This site on a HYD1 signature containing ADP-ribosyltransferase family protein from Gammaproteobacteria poses a problem of mixed chemistry. Its strands and loops set acidic and basic side chains among hydrophobic ones, so an antibody must cover the greasy patches without stranding charges away from water. Nothing here has been made or assayed, and all structures and binding effects are predictions.

Target: MRVRHYTNRKGSNGIEESRKIIARDNNRIYVESASKKPLSPVEAEGKYQLKPGKSKDYVEFDVSESKTELVENPRYHTDELTIKGDFELDDDCNLKVTRRR

Starting antibody Fv: VH: EVQLVESGGGLVQPGGSLRLSCAASGFTISGSSIHWVRQAPGKGLEWVAVIAGYLDVAAYADSVKGRFTISADTSKNTAYLQMNSLRAEDTAVYYCARKTMEGGELKEYWGQGTLVTVSS VL: DIQMTQSPSSLSASVGDRVTITCRASQDNLKDVAWYQQKPGKAPKLLIYSISTLASGVPSRFSGSGSGTDFTLTISSLQPEDFATYYCQQYFRTPRTFGQGTKVEIK

Co-folded model of the target and the binder:
């Protein structure tokens, strides 16, 4: 499946260079389906409760569905799509980095 | 009034297919997570699948992965469970359920279930 | 997958008894734990979520407790309407998993 991960410029640069996404909160990488249009930085910050500037950029890549899981937000009881642990981006993942002003 | 009504259960031979429906009223399914939970006769509850329409994502129990497909039709406000390659162990009452926050409290709404019997 | 191991599988009790059912998770620091009541021929009913939060309309004789891997449902004074099967569930992540159930029967 194709997924999207929001990040800041430091994160998008680091991901492109290392081809690795480092897990953060709860040892997870928070993603969404890339079938939907990307959220604006303000929308993404509101949805994922991120500090301003933490969702300026995004990366899109392919991942096996078996490596994804839904976790429930403990406050809102809504589902969030995640990858557990750090994720290595091989050549078959079709990494695309989008930087936004 | 929030309501869920399951339908489409019945008798089917092993290897057959069946599609269950979960018709929703009193809320919009595209904004909710809809779960399927099954219970074999005399046995416990087993979570089967979820569709999170607001994420455009579905997830499945390992026991049904690759055989079952959960979907939703927003124009009919109905979720579906397409069950293929059915086995005797899939015999169960199938419930659909909605989890939501209302007034700061977690609420769950369940249908009354539909029976699926897989037998030669 | 997170396994939920529930005990006992059944118990017999009298009206007025204190009943305790336990559930052990295969993952530490679990917080998204629910308890359900099910009567024959009916859908499950949510009693407790987030380990200890009582669902709306559920009598205060029901309580949940625990931390880490060990979780407990307690009925402080069993009533005639409480004879049912009880399930714990983790709902932190997919696949969401139920315990095997505990049937509470009249003695």
């Amino acid at each position: 499946m194709r997924v999207r991960h929001y990040t800041n410029r430091k994160g998008s640069n680091g991901i492109e260079e290392s081809r690795k996404i480092i897990a953060r909160d709860n040892n997870r990488i928070y993603v969404e389906s890339a079938s939907k249009k990307p959220l604006s930085p303000v929308e993404a910050e509101g949805k994922y409760q991120l500090k301003p500037g933490k969702s300026k950029d995004y990366v899109e890549f392919d991942v096996s569905e078996s490596k994804t899981e839904l976790v429930e937000n403990p406050r809102y009881h809504t589902d969030e799509l995640t990858i557990k642990g750090d994720f290595e981006l091989d050549d078959d993942c079709n990494l695309k980095v989008t930087r936004r002003r | 009034e929030v309501q869920l009504v399951e339908s489409g259960g019945g008798l089917v031979q092993p290897g057959g297919s069946l599609r269950l429906s979960c018709a929703a009223s009193g809320f919009t399914i595209s904004g909710s997570s809809i779960h399927w939970v099954r219970q074999a006769p005399g046995k416990g509850l087993e979570w089967v699948a979820v569709i999170a329409g607001y994420l455009d994502v579905a997830a499945y129990a390992d026991s049904v992965k690759g055989r079952f497909t959960i979907s939703a039709d927003t124009s009919k406000n109905t979720a579906y469970l397409q069950m293929n390659s059915l086995r005797a162990e899939d015999t169960a009452v199938y419930y659909c359920a909605r989890k939501t926050m209302e007034g700061g409290e977690l609420k769950e709404y369940w249908g009354q279930g539909t029976l699926v019997t897989v037998s030669s | 997958d997170i396994q939920m191991t529930q005990s006992p599988s059944s118990l017999s009790a009298s009206v007025g008894d204190r009943v305790t059912i336990t559930c052990r998770a295969s993952q530490d620091n679990l917080k998204d734990v629910a308890w359900y009541q099910q009567k024959p021929g009916k859908a499950p009913k949510l009693l407790i979520y987030s380990i200890s939060t009582l669902a709306s309309g559920v009598p205060s004789r029901f309580s949940g407790s625990g931390s880490g891997t060990d979780f407990t449902l307690t009925i402080s004074s069993l009533q005639p309407e409480d004879f049912a099967t009880y399930y714990c569930q983790q709902y932190f992540r997919t696949p969401r998993t139920f315990g095997q159930g505990t049937k509470v029967e009249i003695k």

Numbering is sequential along each chain. Antibody residues are marked heavy or light, and unmarked residues belong to the target. Each step edits the parent sequence, the best design so far, which changes only when an edit is kept.

## Step 1: A hydroxyl

What does heavy Tyr54Phe do in CDR-H2?

Result: Predicted affinity falls. Tyrosine rests against Thr78 and hydrogen-bonds to the Asp79 backbone, while its own backbone bonds to Lys36. Phenylalanine merely grazes Lys36 and Lys47, suggesting that the hydroxyl holds the ring in place.

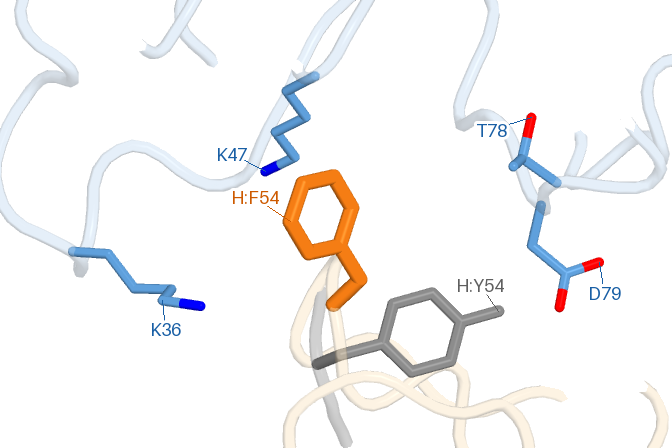
Heavy Tyr54Phe near Lys36, Thr78 and Asp79, with the old side chain gray, the new one orange and target residues blue. Dashes in these pictures mark polar contacts in a single prediction; the text counts only contacts that most of the models share.

## Step 2: Edits across both chains

How does heavy Leu55Val + light Phe92Trp + light Arg96Leu fare?

Result: It ranks lower. Valine trades Asp79 and Glu80 for Leu81, and tryptophan keeps Val71 but loses Arg28. Removing light Arg96 eliminates its salt bridges to Glu72 and Asp79, and heavy Lys99 also releases Glu72. Unpaired acids are a plausible cost, though no edit is isolated.

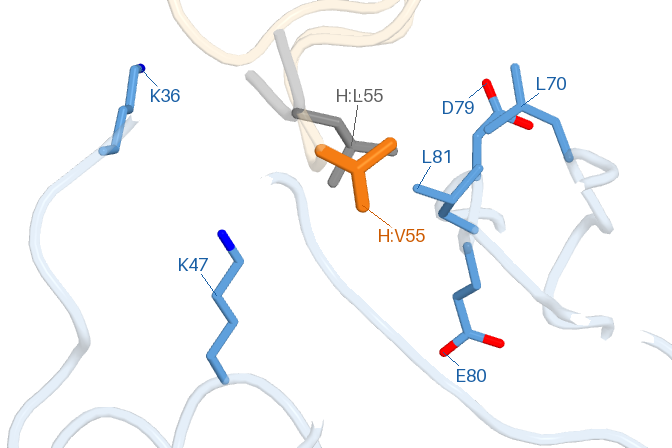
Heavy Leu55Val near Asp79, Glu80 and Leu81.

## Step 3: Around Asp79

What follows from heavy Ser33Ala + heavy Gly53Ser + heavy Tyr54Glu?

Result: Predicted binding is weaker. Alanine gives up the hydrogen bond to Asp79, and the new serine, like glycine, only brushes Lys36. Glutamate keeps the backbone bond to Lys36 but loses Thr78 and Asp79. An added acid may suit this neighborhood poorly, but the edits cannot be separated here.

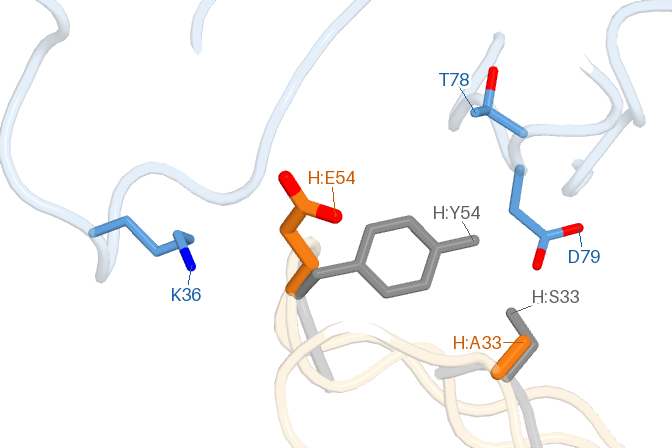
Heavy Tyr54Glu + heavy Ser33Ala with Lys36, Thr78 and Asp79.

## Step 4: Beside the leucines

Does heavy Val57Ala in CDR-H2 matter?

Result: It is predicted to be harmless, and the parent sequence stays. Valine lies against Leu70 and Leu81, which alanine scarcely reaches, so this hydrophobic contact appears dispensable.

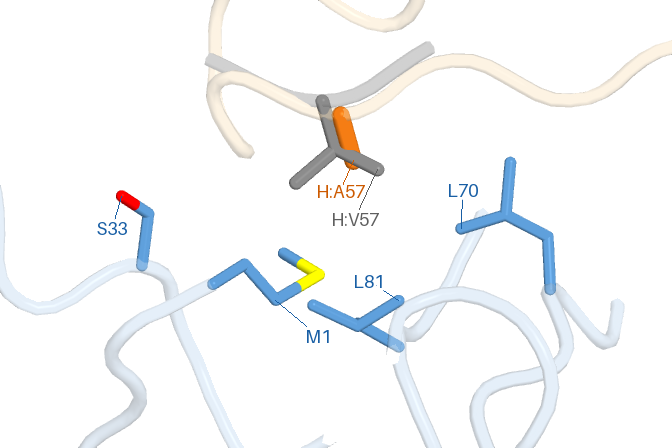
Heavy Val57Ala beside Leu70 and Leu81.

## Step 5: Acid to hydrocarbon

What happens with light Asp32Leu in CDR-L1?

Result: Predicted affinity rises, and the edit is kept. Aspartate hardly meets Glu72 and Pro74, whereas leucine settles against both. It probably helps by covering the proline ring and removing a negative charge near the glutamate.

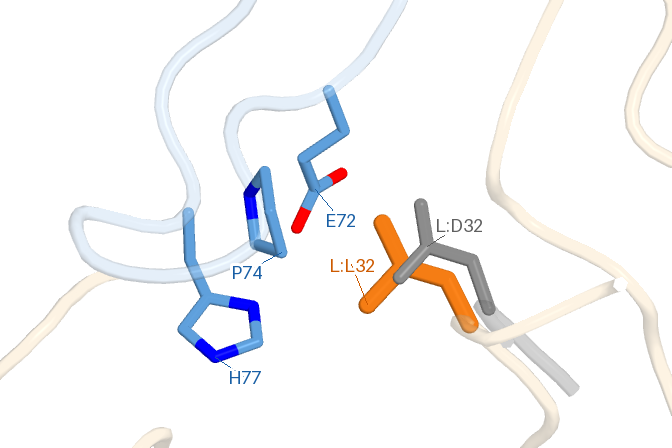
Light Asp32Leu with Glu72, Pro74 and His77.

## Step 6: A methyl group

What is the effect of heavy Ala52Gly in CDR-H2?

Result: The edit is predicted to be harmful. Neither residue does more than skim Asp79, but nearby heavy Tyr54 leaves Thr78 and Asp79 for Lys47. Glycine's flexibility may let the loop shift.

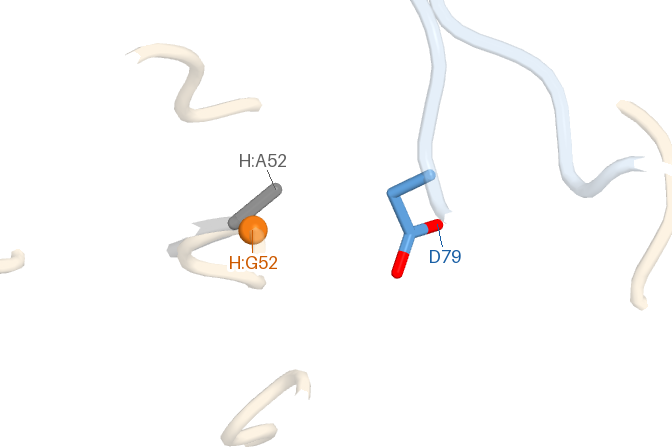
Heavy Ala52Gly near Asp79, with the old binder laid onto the new pose.

## Step 7: Around Glu72 and His77

Where does heavy Lys99Arg + light Tyr49Leu + light Tyr91Glu rank?

Result: It ranks lower. Arginine fails to preserve lysine's salt bridge to Glu72, and leucine at the framework position largely loses His77. Light Tyr91, which covers Glu72 and His77, becomes an acid close to Glu72. Repulsion is a likely contributor, although any of these edits could matter.

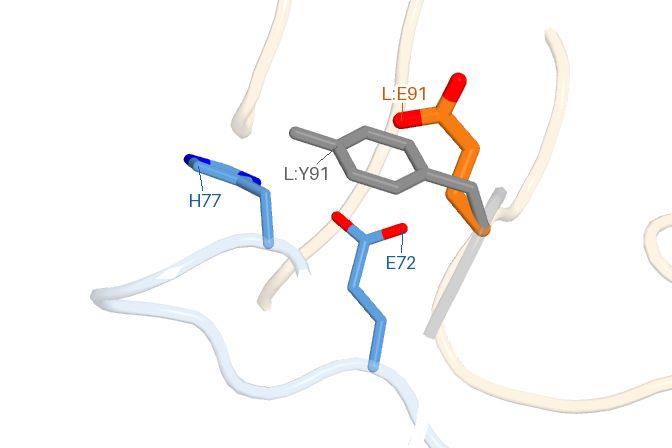
Light Tyr91Glu beside Glu72 and His77.

## Step 8: The CDR-H1 serine

What does heavy Ser33Ala do alone?

Result: Predicted affinity is essentially unchanged, so the edit is not kept. The serine's hydrogen bond to Asp79 disappears, while heavy Tyr54 gains one, perhaps compensating. This points toward the other edits in step 3, though the parent sequence has since changed.

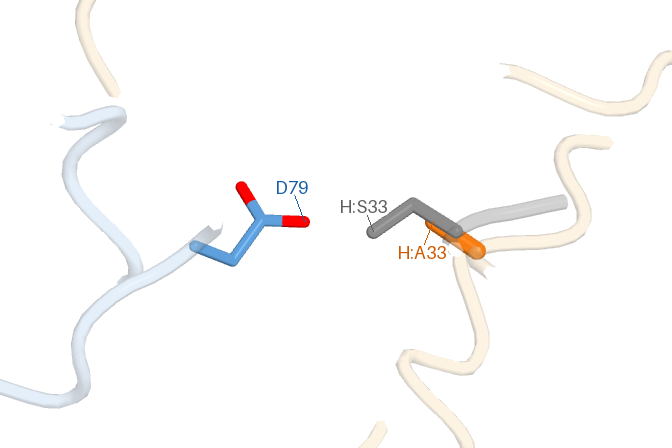
Heavy Ser33Ala facing Asp79.

## Step 9: Proline in CDR-H2

How does heavy Val57Pro compare?

Result: Predicted affinity is lower. Proline retains Leu81 and exchanges Leu70 for Met1, while heavy Tyr54 loses Thr78 and Asp79. Since alanine is tolerated here, a constrained backbone is a likelier cause than lost hydrophobic contact.

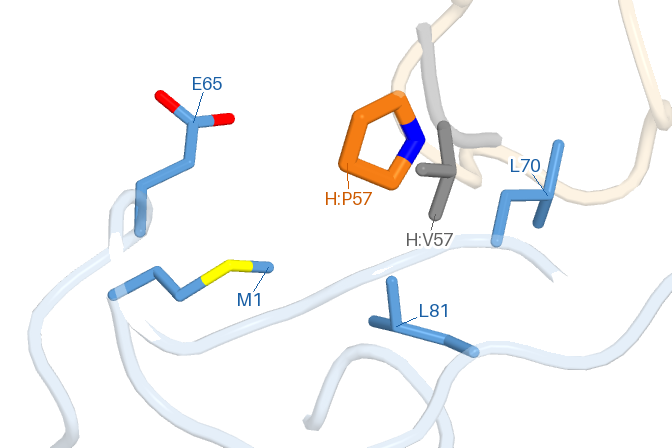
Heavy Val57Pro with Met1, Leu70 and Leu81.

## Step 10: An isomer

Does heavy Leu106Ile in CDR-H3 make a difference?

Result: It ranks about level and is set aside. Either isomer leans on His77. Light Tyr49 and light Tyr91 lose that histidine at no evident cost, suggesting some freedom in how it is covered.

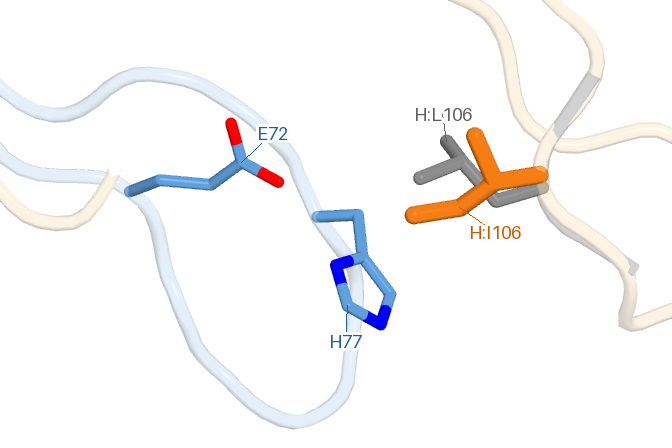
Heavy Leu106Ile near Glu72 and His77.

## Step 11: Proline in CDR-H1

What comes of heavy Ser33Pro?

Result: Predicted binding holds steady, and the parent sequence remains. As with alanine, the hydrogen bond to Asp79 goes and heavy Tyr54 supplies one. The serine hydroxyl again looks optional.

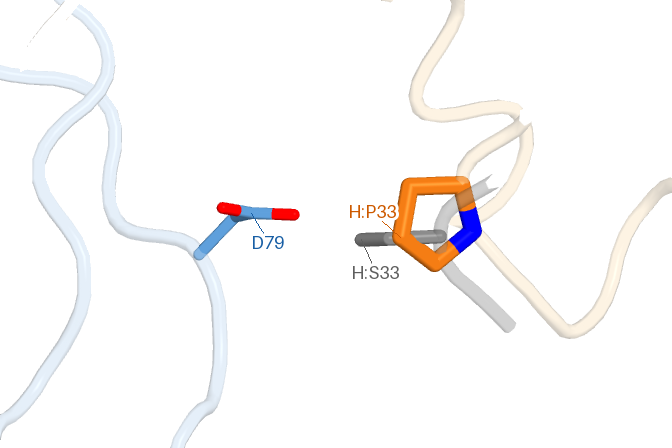
Heavy Ser33Pro facing Asp79.

## Step 12: Changing sizes

How does heavy Ser33Tyr + heavy Leu106Ser + light Phe92Trp perform?

Result: It ranks far lower. No reliable pose emerges, so the new contacts are unknown. Tyrosine might crowd Asp79, and serine might leave His77 uncovered, but these are conjectures.

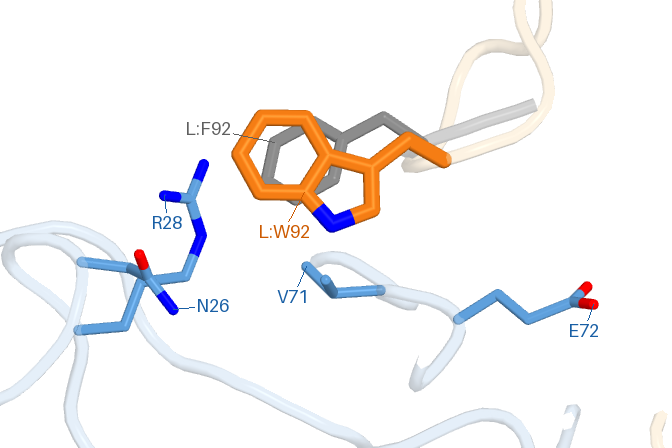
Light Phe92Trp with Asn26, Arg28, Val71 and Glu72.

## Step 13: Acid to amide

Does heavy Asp56Asn in CDR-H2 change anything?

Result: The edit is predicted to be harmless and is not adopted. Aspartate only brushes Ser35 and Lys36 in this parent sequence, and asparagine just grazes Ser35, so the charge seems to contribute little here.

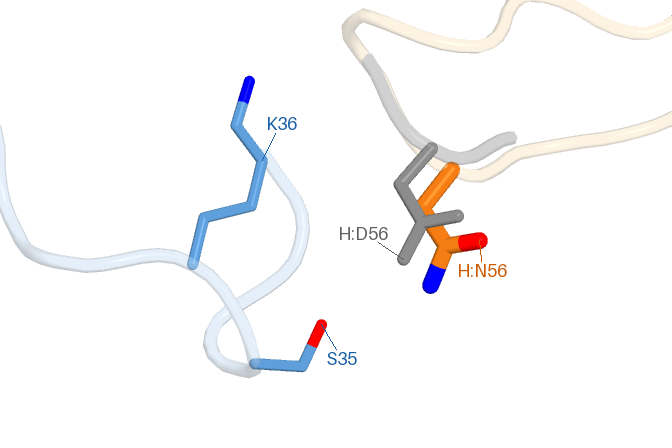
Heavy Asp56Asn near Ser35 and Lys36.

## Step 14: The CDR-L3 ring

What does light Phe92Trp do by itself?

Result: Predicted binding is stronger, and the edit joins the parent sequence. Tryptophan preserves the Val71 contact and the backbone hydrogen bond with Glu72, while extending to Asn26 and Arg28. Its broader ring probably suits their flat amide and guanidinium groups. The drop in step 12 therefore seems to involve the heavy-chain edits.

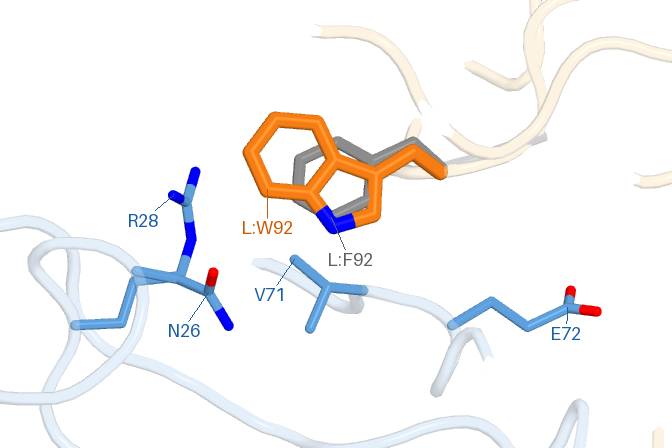
Light Phe92Trp alongside Asn26, Arg28, Val71 and Glu72.

## Step 15: A ring in CDR-H3

What about heavy Met101Phe?

Result: Predicted affinity barely moves, and the edit is left out. Methionine touches His77, and phenylalanine adds Tyr76, but the extra aromatic contact brings no clear benefit.

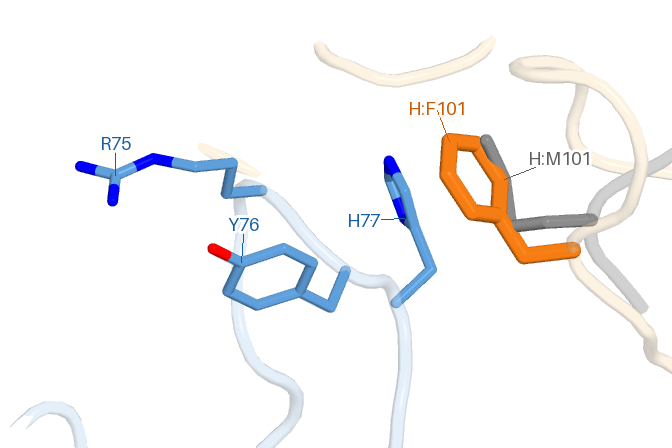
Heavy Met101Phe with Arg75, Tyr76 and His77.

## Step 16: A ring in CDR-L1

How does light Leu32Tyr fare?

Result: Predicted affinity falls sharply. Tyrosine keeps Pro74 but loses Glu72, while light Arg96 loses its salt bridge to Glu72 and light Tyr91 leaves His77. The ring may be too bulky, though these contacts do not fully explain so large a drop.

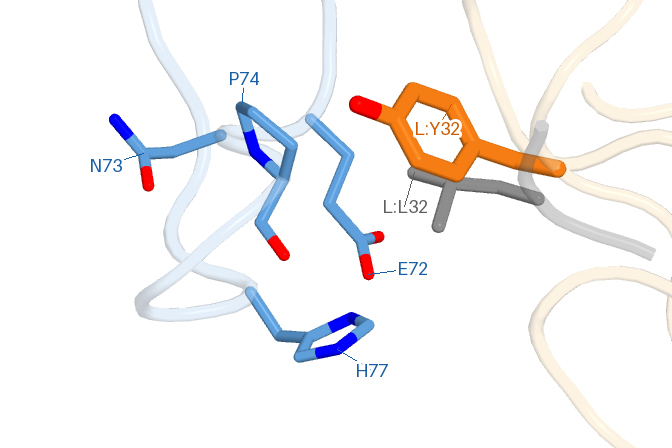
Light Leu32Tyr with Glu72, Pro74 and His77.

## Step 17: Across CDR-H2 and CDR-H3

What is the outcome of heavy Val57Ala + heavy Met101Phe + heavy Glu105Gln?

Result: Predicted affinity is higher, and all three edits are kept. Alanine holds Leu70 but not Leu81, phenylalanine adds Tyr76 to His77, and neither glutamate nor glutamine makes a lasting target contact. Heavy Asp56 gains a salt bridge to Lys36, while light Arg96 loses its bridge to Glu72.

The first two edits are each neutral alone, the first in an earlier parent sequence. Removing a negative charge may help against these target acids, but heavy Glu105Gln is never tried alone, so credit belongs to the combination.

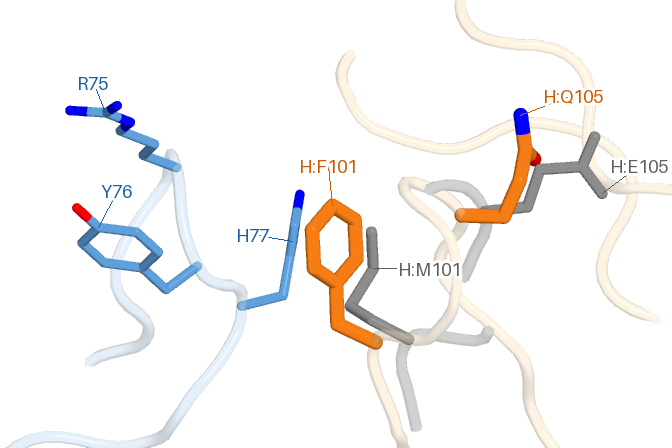
Heavy Met101Phe + heavy Glu105Gln with Arg75, Tyr76 and His77.

## What the predictions favor

The best design carries light Asp32Leu + light Phe92Trp + heavy Val57Ala + heavy Met101Phe + heavy Glu105Gln. It ranks far higher than the start, with moderate confidence in its modelled interface.

Final sequence: VH: EVQLVESGGGLVQPGGSLRLSCAASGFTISGSSIHWVRQAPGKGLEWVAVIAGYLDAAAYADSVKGRFTISADTSKNTAYLQMNSLRAEDTAVYYCARKTFEGGQLKEYWGQGTLVTVSS VL: DIQMTQSPSSLSASVGDRVTITCRASQDNLKLVAWYQQKPGKAPKLLIYSISTLASGVPSRFSGSGSGTDFTLTISSLQPEDFATYYCQQYWRTPRTFGQGTKVEIK

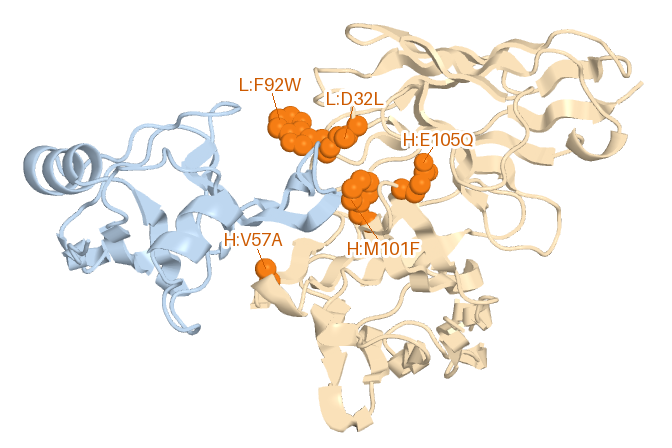
The final complex, with the target pale blue, the binder pale orange and side chains that differ from the start as orange spheres.

On the light chain, the predictions favor leucine at light 32 against Glu72 and Pro74, and tryptophan at light 92 over Arg28 and Val71. Backbone hydrogen bonds from light Trp92 and light Thr94 grip the target strand at Glu72 and Leu70. Positive side chains meet its acids, with heavy Lys99 at Glu72, light Arg96 at Asp79 and light Arg93 at Glu69, though none is tested alone.

On the heavy chain, they favor tyrosine at heavy 54, bonded to the Asp79 backbone, and hydrophobic side chains at heavy 101 and 106 around Tyr76 and His77. Heavy 33 and 57 tolerate alanine, and heavy 56 accepts an amide.

They disfavor tyrosine at light 32, phenylalanine at heavy 54, and glycine at heavy 52 or proline at heavy 57, which appear to dislodge heavy Tyr54. Combined edits also suggest avoiding new acids beside Glu72 and Asp79, or removing those residues' positive partners.